Designing a minibinder against Tae4

The target is Tae4, a type VI secretion system amidase effector from Pseudomonadota: MKPSFFTLKKKHYSSVQIDGDVLYSEVGYNYEALQQQNAGYVNTCATRMSLALIKSGVSFNGRLTIKSGDWKGKKIETGAKLLADQLSRADVFGRPVIWCDSEKFKTDTSNKRGVVFFWKITGYGGGHIDLIEPSTTGAICHSHCYFSCKEIWFWELN

The starting binder has 89 residues: NLTSGQLIMMIVMAERMKREGVVVDSEGLTKEQRVEKIFQEIKANLDVFFGPGDEDDEEGKKSKKLAEELAKMSKKELKAELKKRKAQL

Here is the predicted structure of the unmutated complex.
Amino acid sequence: MKPSFFTLKKKHYSSVQIDGDVLYSEVGYNYEALQQQNAGYVNTCATRMSLALIKSGVSFNGRLTIKSGDWKGKKIETGAKLLADQLSRADVFGRPVIWCDSEKFKTDTSNKRGVVFFWKITGYGGGHIDLIEPSTTGAICHSHCYFSCKEIWFWELN
Amino acid sequence: NLTSGQLIMMIVMAERMKREGVVVDSEGLTKEQRVEKIFQEIKANLDVFFGPGDEDDEEGKKSKKLAEELAKMSKKELKAELKKRKAQL
Repeated sequence: MKPSFFTLKKKHYSSVQIDGDVLYSEVGYNYEALQQQNAGYVNTCATRMSLALIKSGVSFNGRLTIKSGDWKGKKIETGAKLLADQLSRADVFGRPVIWCDSEKFKTDTSNKRGVVFFWKITGYGGGHIDLIEPSTTGAICHSHCYFSCKEIWFWELN
Repeated sequence: NLTSGQLIMMIVMAERMKREGVVVDSEGLTKEQRVEKIFQEIKANLDVFFGPGDEDDEEGKKSKKLAEELAKMSKKELKAELKKRKAQL
């Protein structure tokens, strides 16, 4: 069952407010040690979203077991694309709406808010999962929007 | 001060930007200023690199392979490799 946008945002750590070392320490890991195992851990967006979803009562599969705190034993998905795939399951959030044109995305969702996934970001080739909502200056993301990408996936939340 | 993981990802992202022909606006900049601008942009965008397990195509697999090779290096060696890659841009 989908949480409200507000509920999810209250539990989501923005990368501009909470550093990755603080984030991973809360769930029982050393951020630098994880990066030594796989440099992909430098990208924290999926862990931030996973933790917010877990705290909001959303059930899904993930590869990193929380080692400490109130959520010990729950599983984080640390890959942005893999987390987007988890959310796409009918028993989680269901199929997203997908755009291949960022300007059309902005127009079509100008009054909507929810979870956004930017896939195949220009120059970097990776993905970013975040919260997005309208503002007086257009759409804003809780951490960062990456509209120069091949695909934008969106799940609207109330 | 960058971690070894962050140094690896900066090298991987720079290599991918070069492969894909990504152009950073460099009008009026020296070569050194252009290179520094590229690497500051990469550093500011580390959240866009594929996470663990997001390597689903040939370009992502190349990036993962390079990251695994770089992971064998010390931090000192990674700094030297980054300097070498900067000179190649």

The site includes the target's Gln35 to Asn43, Gly79 to Leu82, and a glycine-rich stretch around Tyr124. The binder meets it mainly with its first helix and the loop after its second. All structures and outcomes here are computed predictions, untested by experiment. Each candidate is built on the running best and compared with it.

Is glutamate in place of the binder's Gln6 predicted to be harmful or helpful?

Result: Neither, apparently. Both side chains rest against the target's Val42, and their similar shape may matter more than their charge. The starting design remains the running best.

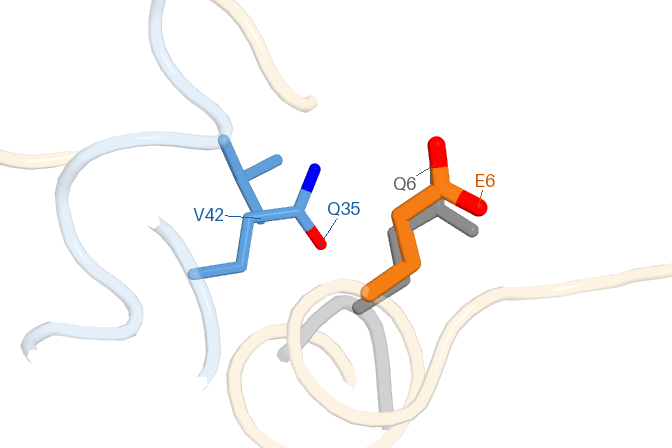
Glutamate in place of Gln6 near the target's Gln35 and Val42, with the old side chain gray, the new one orange and target residues blue. Only one of the repeated predictions is pictured each time, with dashes for its possible hydrogen bonds; a bond that most other predictions lack is treated as absent in the text.

Describe the change in predicted affinity with lysine in place of the binder's Glu41 and glycine in place of Asp56.

Result: Predicted affinity holds steady. Position 41 only grazes the target's Tyr124 either way, while glycine gives up a salt bridge to the target's Lys120. That bridge may be dispensable, unless the lysine compensates. Neither change is kept.

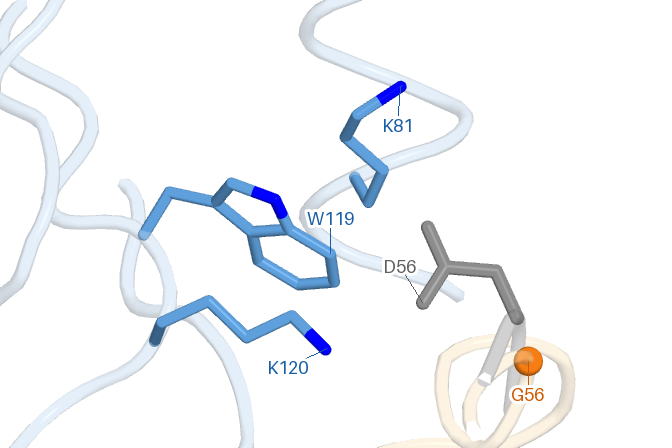
Glycine in place of Asp56, with the target's Lys81, Trp119 and Lys120.

Is predicted binding preserved, improved, or reduced with methionine in place of the binder's Phe50?

Result: Greatly improved. Both loop residues merely brush the target's Gly40, Asn43 and Gly126, so direct contacts explain little, though a flexible chain may fit more easily than a ring. In the first helix, Met17 gains contact with the target's Tyr124 and Arg16 leaves its Gly125. This becomes the running best.

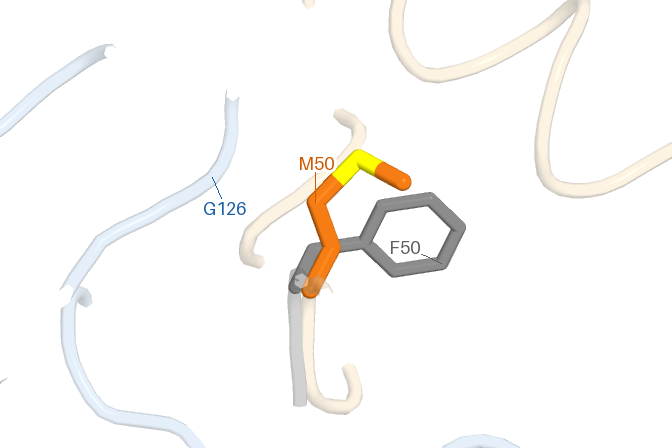
Methionine in place of Phe50, with the target's Gly126.

Is arginine in place of the binder's Glu41 expected to harm or help?

Result: It appears to harm. This second-helix position still hardly reaches the target's Tyr124, and the binder's Arg16 regains contact with the target's Gly125. Neither explains the loss, and the change is dropped.

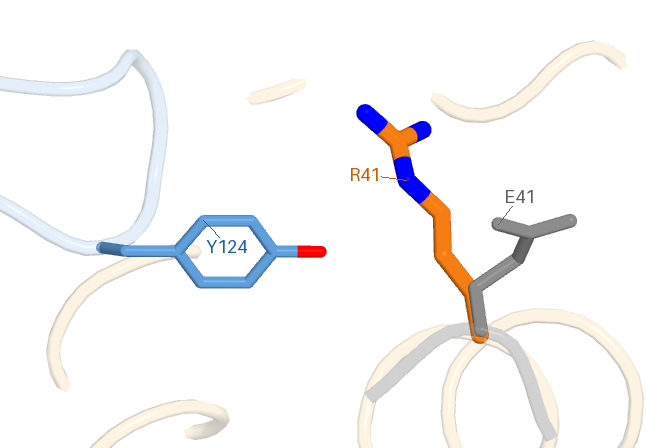
Arginine in place of Glu41, with the target's Tyr124.

What happens to predicted affinity with tryptophan in place of the binder's Asn45 and arginine in place of Met50?

Result: It falls sharply. Tryptophan still touches the target's Tyr146 but loses asparagine's hydrogen bond to it and the contact with Tyr124. Arginine hydrogen-bonds to the target's Tyr124 and Gly125, yet brings positive charge near its Lys120. Either change could be responsible, and both are discarded.

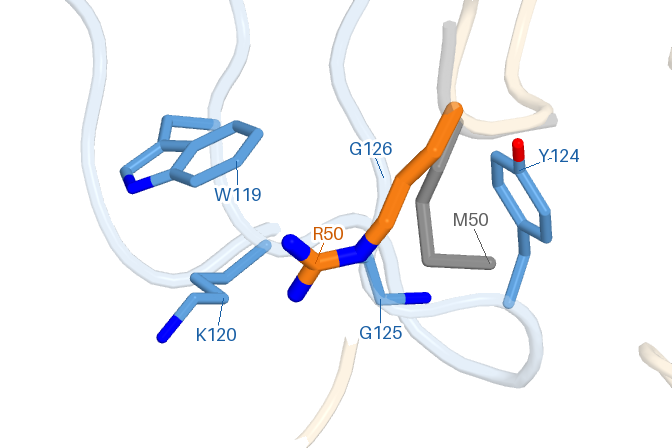
Arginine in place of Met50, with the target's Lys120, Tyr124 and Gly125.

Does alanine in place of the binder's Phe49 preserve, improve, or reduce modelled binding?

Result: It improves it. This loop position hydrogen-bonds to the target's Asn43 through its backbone, which alanine does too. The ring seems unnecessary, and a small side chain may let the loop settle. The binder's Arg16 now lies near the target's like-charged Lys120, but this is still the new running best.

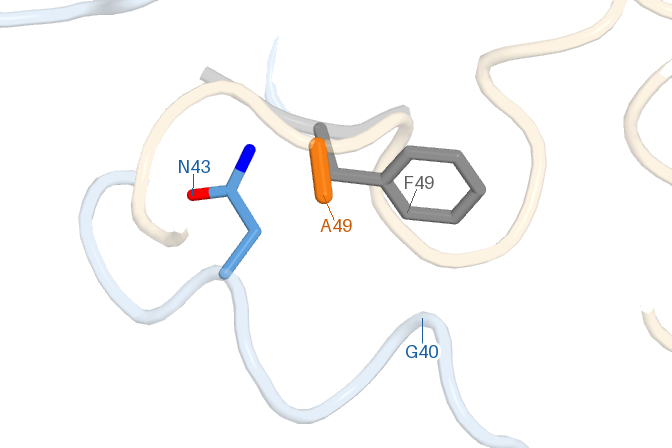
Alanine in place of Phe49, with the target's Gly40 and Asn43.

Are asparagine in place of the binder's Glu20 and lysine in place of Asp56 predicted to be harmful or helpful together?

Result: Harmful, apparently. The shorter asparagine loses a hydrogen bond to the backbone of the target's Gly123, and lysine cannot form aspartate's salt bridge with the target's Lys120. The two effects cannot be separated, and neither change stays.

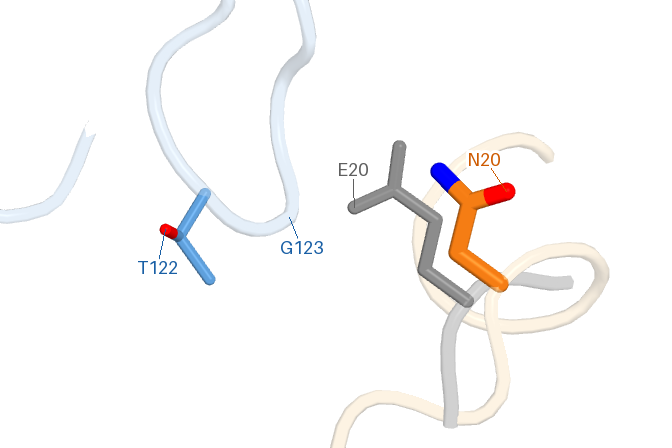
Asparagine in place of Glu20, with the target's Thr122 and Gly123.

Describe the change in predicted affinity resulting from histidine in place of the binder's Gly5.

Result: Predicted affinity falls steeply. Glycine, in the first helix, skims the target's Gln35, Ala39 and Val42. With histidine, no reliable bound arrangement emerges, which suggests there is too little room for a ring. Glycine stays.

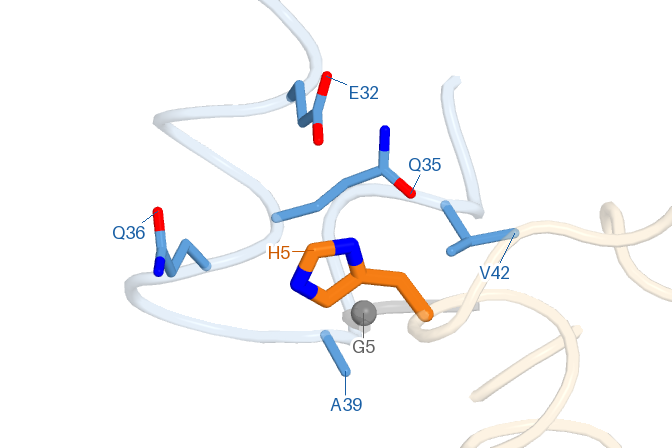
Histidine in place of Gly5, with the target's Gln35, Ala39 and Val42.

Is predicted binding preserved, improved, or reduced with tryptophan in place of the binder's Met9 and serine in place of Arg16?

Result: Greatly reduced. Tryptophan keeps methionine's contacts with the target's Ala39 and Val42, adding a hydrogen bond to Ala39 and contact with Tyr124. Serine trades arginine's packing on that tyrosine for a hydrogen bond to the target's Gly123. Added bulk or lost packing could be the cause, and the pair is set aside.

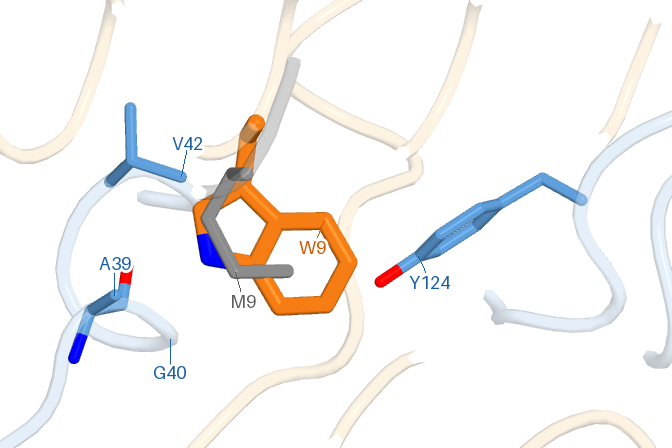
Tryptophan in place of Met9, with the target's Ala39, Val42 and Tyr124.

Is methionine in place of the binder's Asp47 predicted to be harmful or helpful?

Result: Harmful, apparently. The loop's backbone hydrogen bond to the target's Asn43 survives, and methionine reaches its Ser15 and His128. These polar neighbours may prefer a short polar side chain, and aspartate stays.

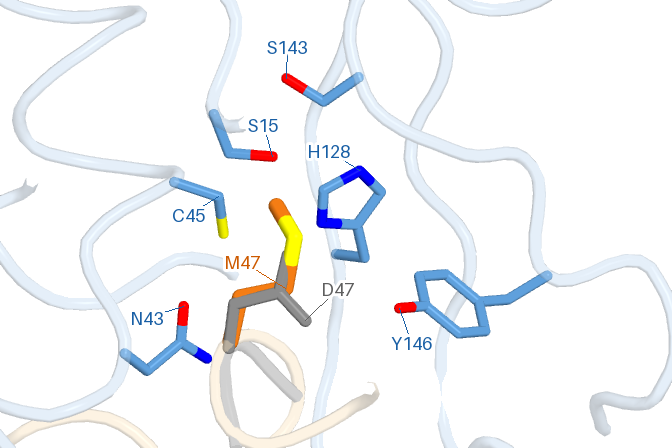
Methionine in place of Asp47, with the target's Ser15, Asn43 and His128.

How does predicted affinity respond to isoleucine in place of the binder's Met9 and tyrosine in place of Asp47?

Result: It falls. Isoleucine retains contact with the target's Ala39 and Val42. Tyrosine lies against the target's Ser15, His128 and His144 but loses the hydrogen bond to Asn43. Bulk at 47 may again be unwelcome, though isoleucine could contribute. Neither is kept.

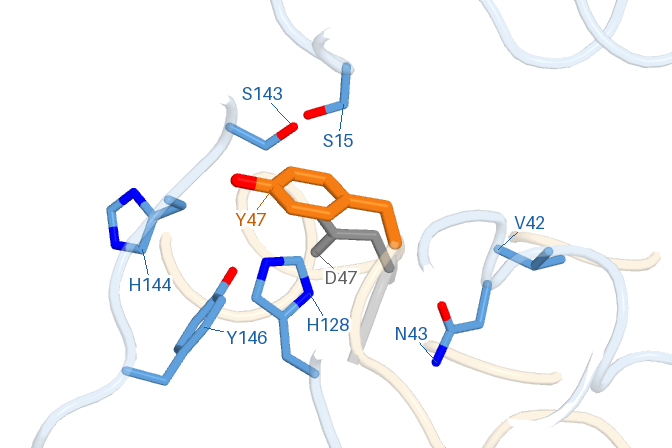
Tyrosine in place of Asp47, with the target's Ser15, His128 and His144.

Is modelled binding preserved, improved, or reduced with glutamate in place of the binder's Asp57?

Result: Greatly reduced. The longer loop side chain keeps the salt bridge to the target's Lys120 and also packs against it, so the contacts leave the loss unexplained. Aspartate is retained.

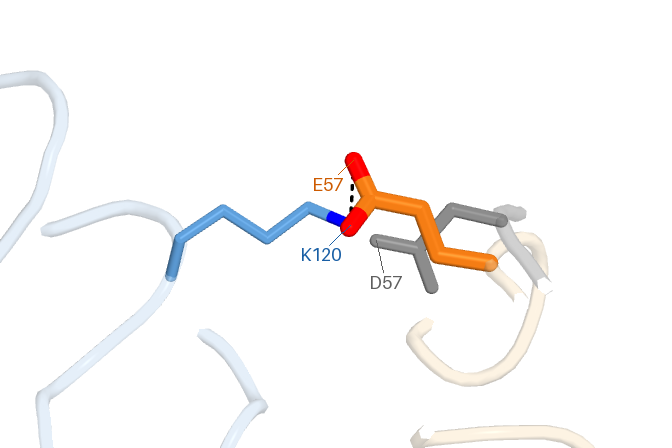
Glutamate in place of Asp57, with the target's Lys120.

Is leucine in place of the binder's Ala49 expected to be harmful or helpful?

Result: Very harmful, apparently. The backbone still bonds to the target's Asn43, but the binder's Asp54 loses contact with the target's Trp119. Alanine has outperformed both phenylalanine and leucine, suggesting that bulk here disturbs the loop, and it stays.

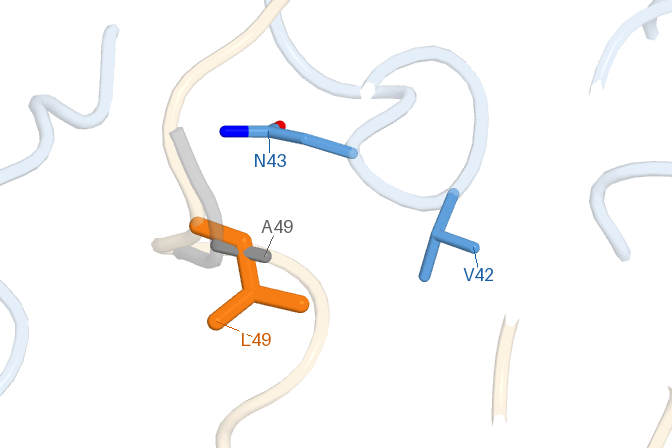
Leucine in place of Ala49, with the target's Val42 and Asn43.

Describe the change in predicted affinity with asparagine in place of the binder's Asp54 and glutamate in place of Asp56.

Result: Predicted affinity falls. Asp54 hydrogen-bonds to the backbone of the target's Ala80 and Lys81 at the start of a helix, where negative charge is often favorable. Asparagine keeps only a contact with the target's Gly79, while glutamate loses the bridge to its Lys120. Either loss may matter, and the pair is dropped.

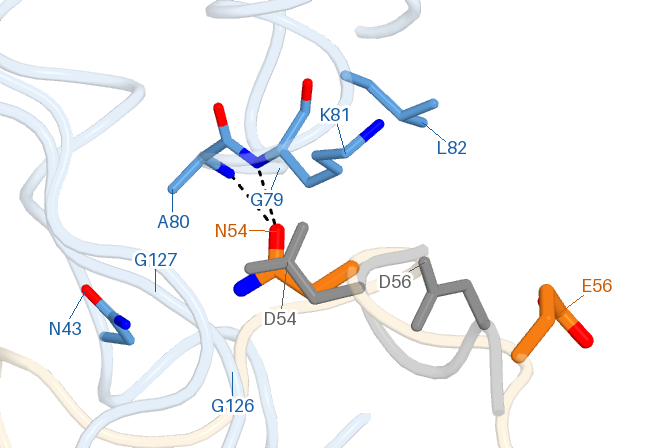
Asparagine in place of Asp54 and glutamate in place of Asp56, with the target's Gly79, Ala80 and Lys81.

Is predicted binding preserved, improved, or reduced with isoleucine in place of the binder's Val48?

Result: Preserved. Both loop residues nestle against the target's Ile121, Tyr124 and Tyr146. Isoleucine also reaches its His128, to no evident benefit, so the running best stands.

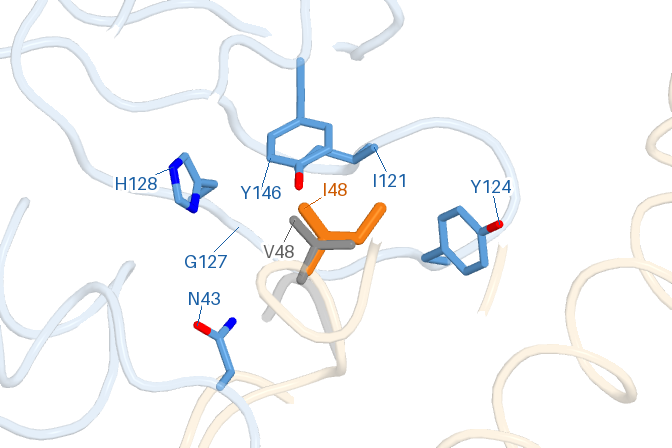
Isoleucine in place of Val48, with the target's Ile121, Tyr124, His128 and Tyr146.

Is phenylalanine in place of the binder's Ile8 predicted to harm or help?

Result: It appears to harm considerably. Both touch the target's Ala39, but the binder's distant Asp54 and Asp57 lose their hold on the target's Trp119 and Lys120, respectively. The ring may shift the whole binder, and isoleucine stays.

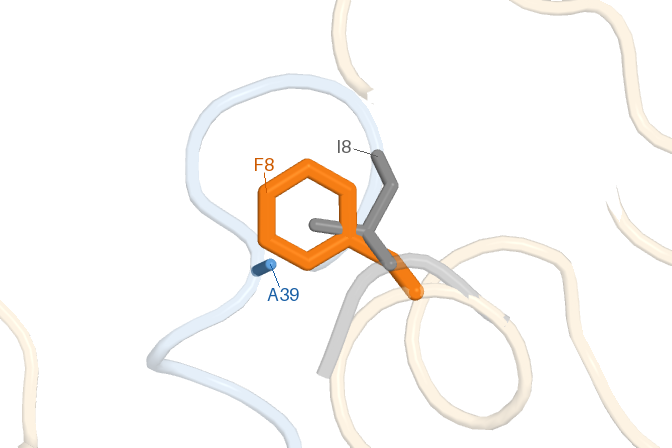
Phenylalanine in place of Ile8, with the target's Ala39.

What happens to predicted affinity with alanine in place of the binder's Val48 and glutamate in place of Asp56?

Result: It rises sharply. Alanine keeps valine's packing partners and adds a backbone hydrogen bond with the target's Gly126, perhaps because the loop sits closer. Glutamate moves the salt bridge from the target's Lys120 to Lys81, despite lying near its like-charged Asp85. Neither change is tested alone, so the credit goes to the pair, which joins the running best.

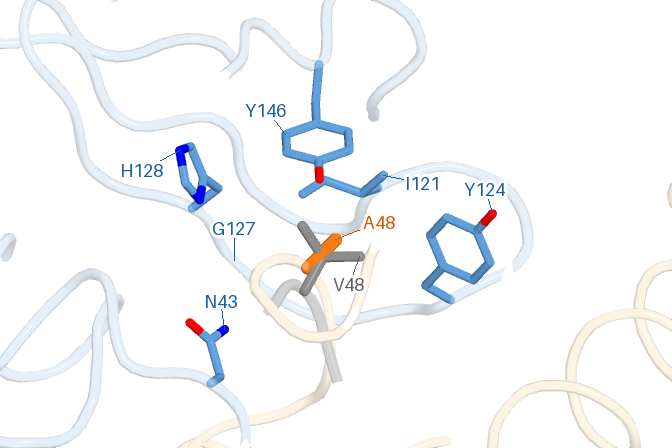
Alanine in place of Val48, with the target's Ile121, Tyr124 and Tyr146.

Does valine in place of the binder's Gly5 preserve, improve, or reduce predicted binding?

Result: It reduces it greatly. Valine presses on the target's Gln35, Gln36 and Ala39, while the binder's Ile8 loses Ala39 and its Gln6 loses a hydrogen bond to Gln35. As with histidine, the side chain probably wedges the helices apart. Glycine stays.

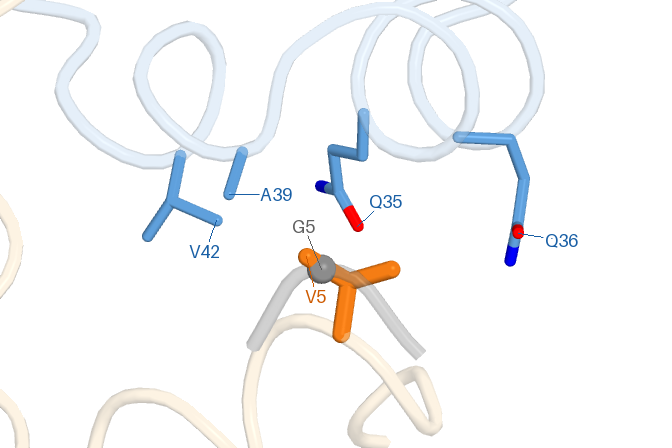
Valine in place of Gly5, with the target's Gln35, Gln36 and Ala39.

The best design overall carries Ala48, Ala49, Met50 and Glu56, and is predicted to bind far better than the start: NLTSGQLIMMIVMAERMKREGVVVDSEGLTKEQRVEKIFQEIKANLDAAMGPGDEEDEEGKKSKKLAEELAKMSKKELKAELKKRKAQL

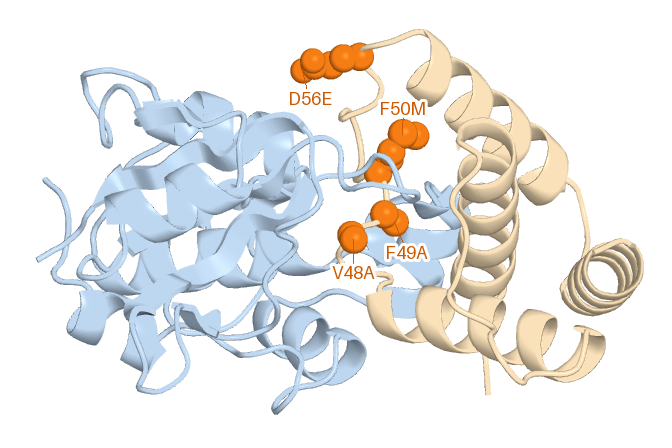
The final complex, with the target pale blue, the binder pale orange and the changed side chains as orange spheres.

The predictions favor a binder that fits this target closely. Against the target's Ala39 and Val42, they favor the binder's Gly5 flanked along the helix by the moderate-sized nonpolar Ile8 and Met9. The target's Tyr124 is covered by the binder's Met13, Arg16, Met17 and Asn45, with Glu20 hydrogen-bonding to the target's Gly123.

In the binder's loop, they favor polar Asp47 and tiny Ala49 beside the target's Asn43, a small nonpolar residue at 48, and methionine over phenylalanine at 50. Acidic residues complete the interface: Asp54 at the backbone of the target's Ala80 and Lys81, Glu56 (alongside Ala48) at its Lys81, and Asp57 at its Lys120. The predictions argue against added bulk at binder positions 5, 8, 47 and 49, arginine at 41, and a longer acid at 57, even when the larger residue makes more contacts.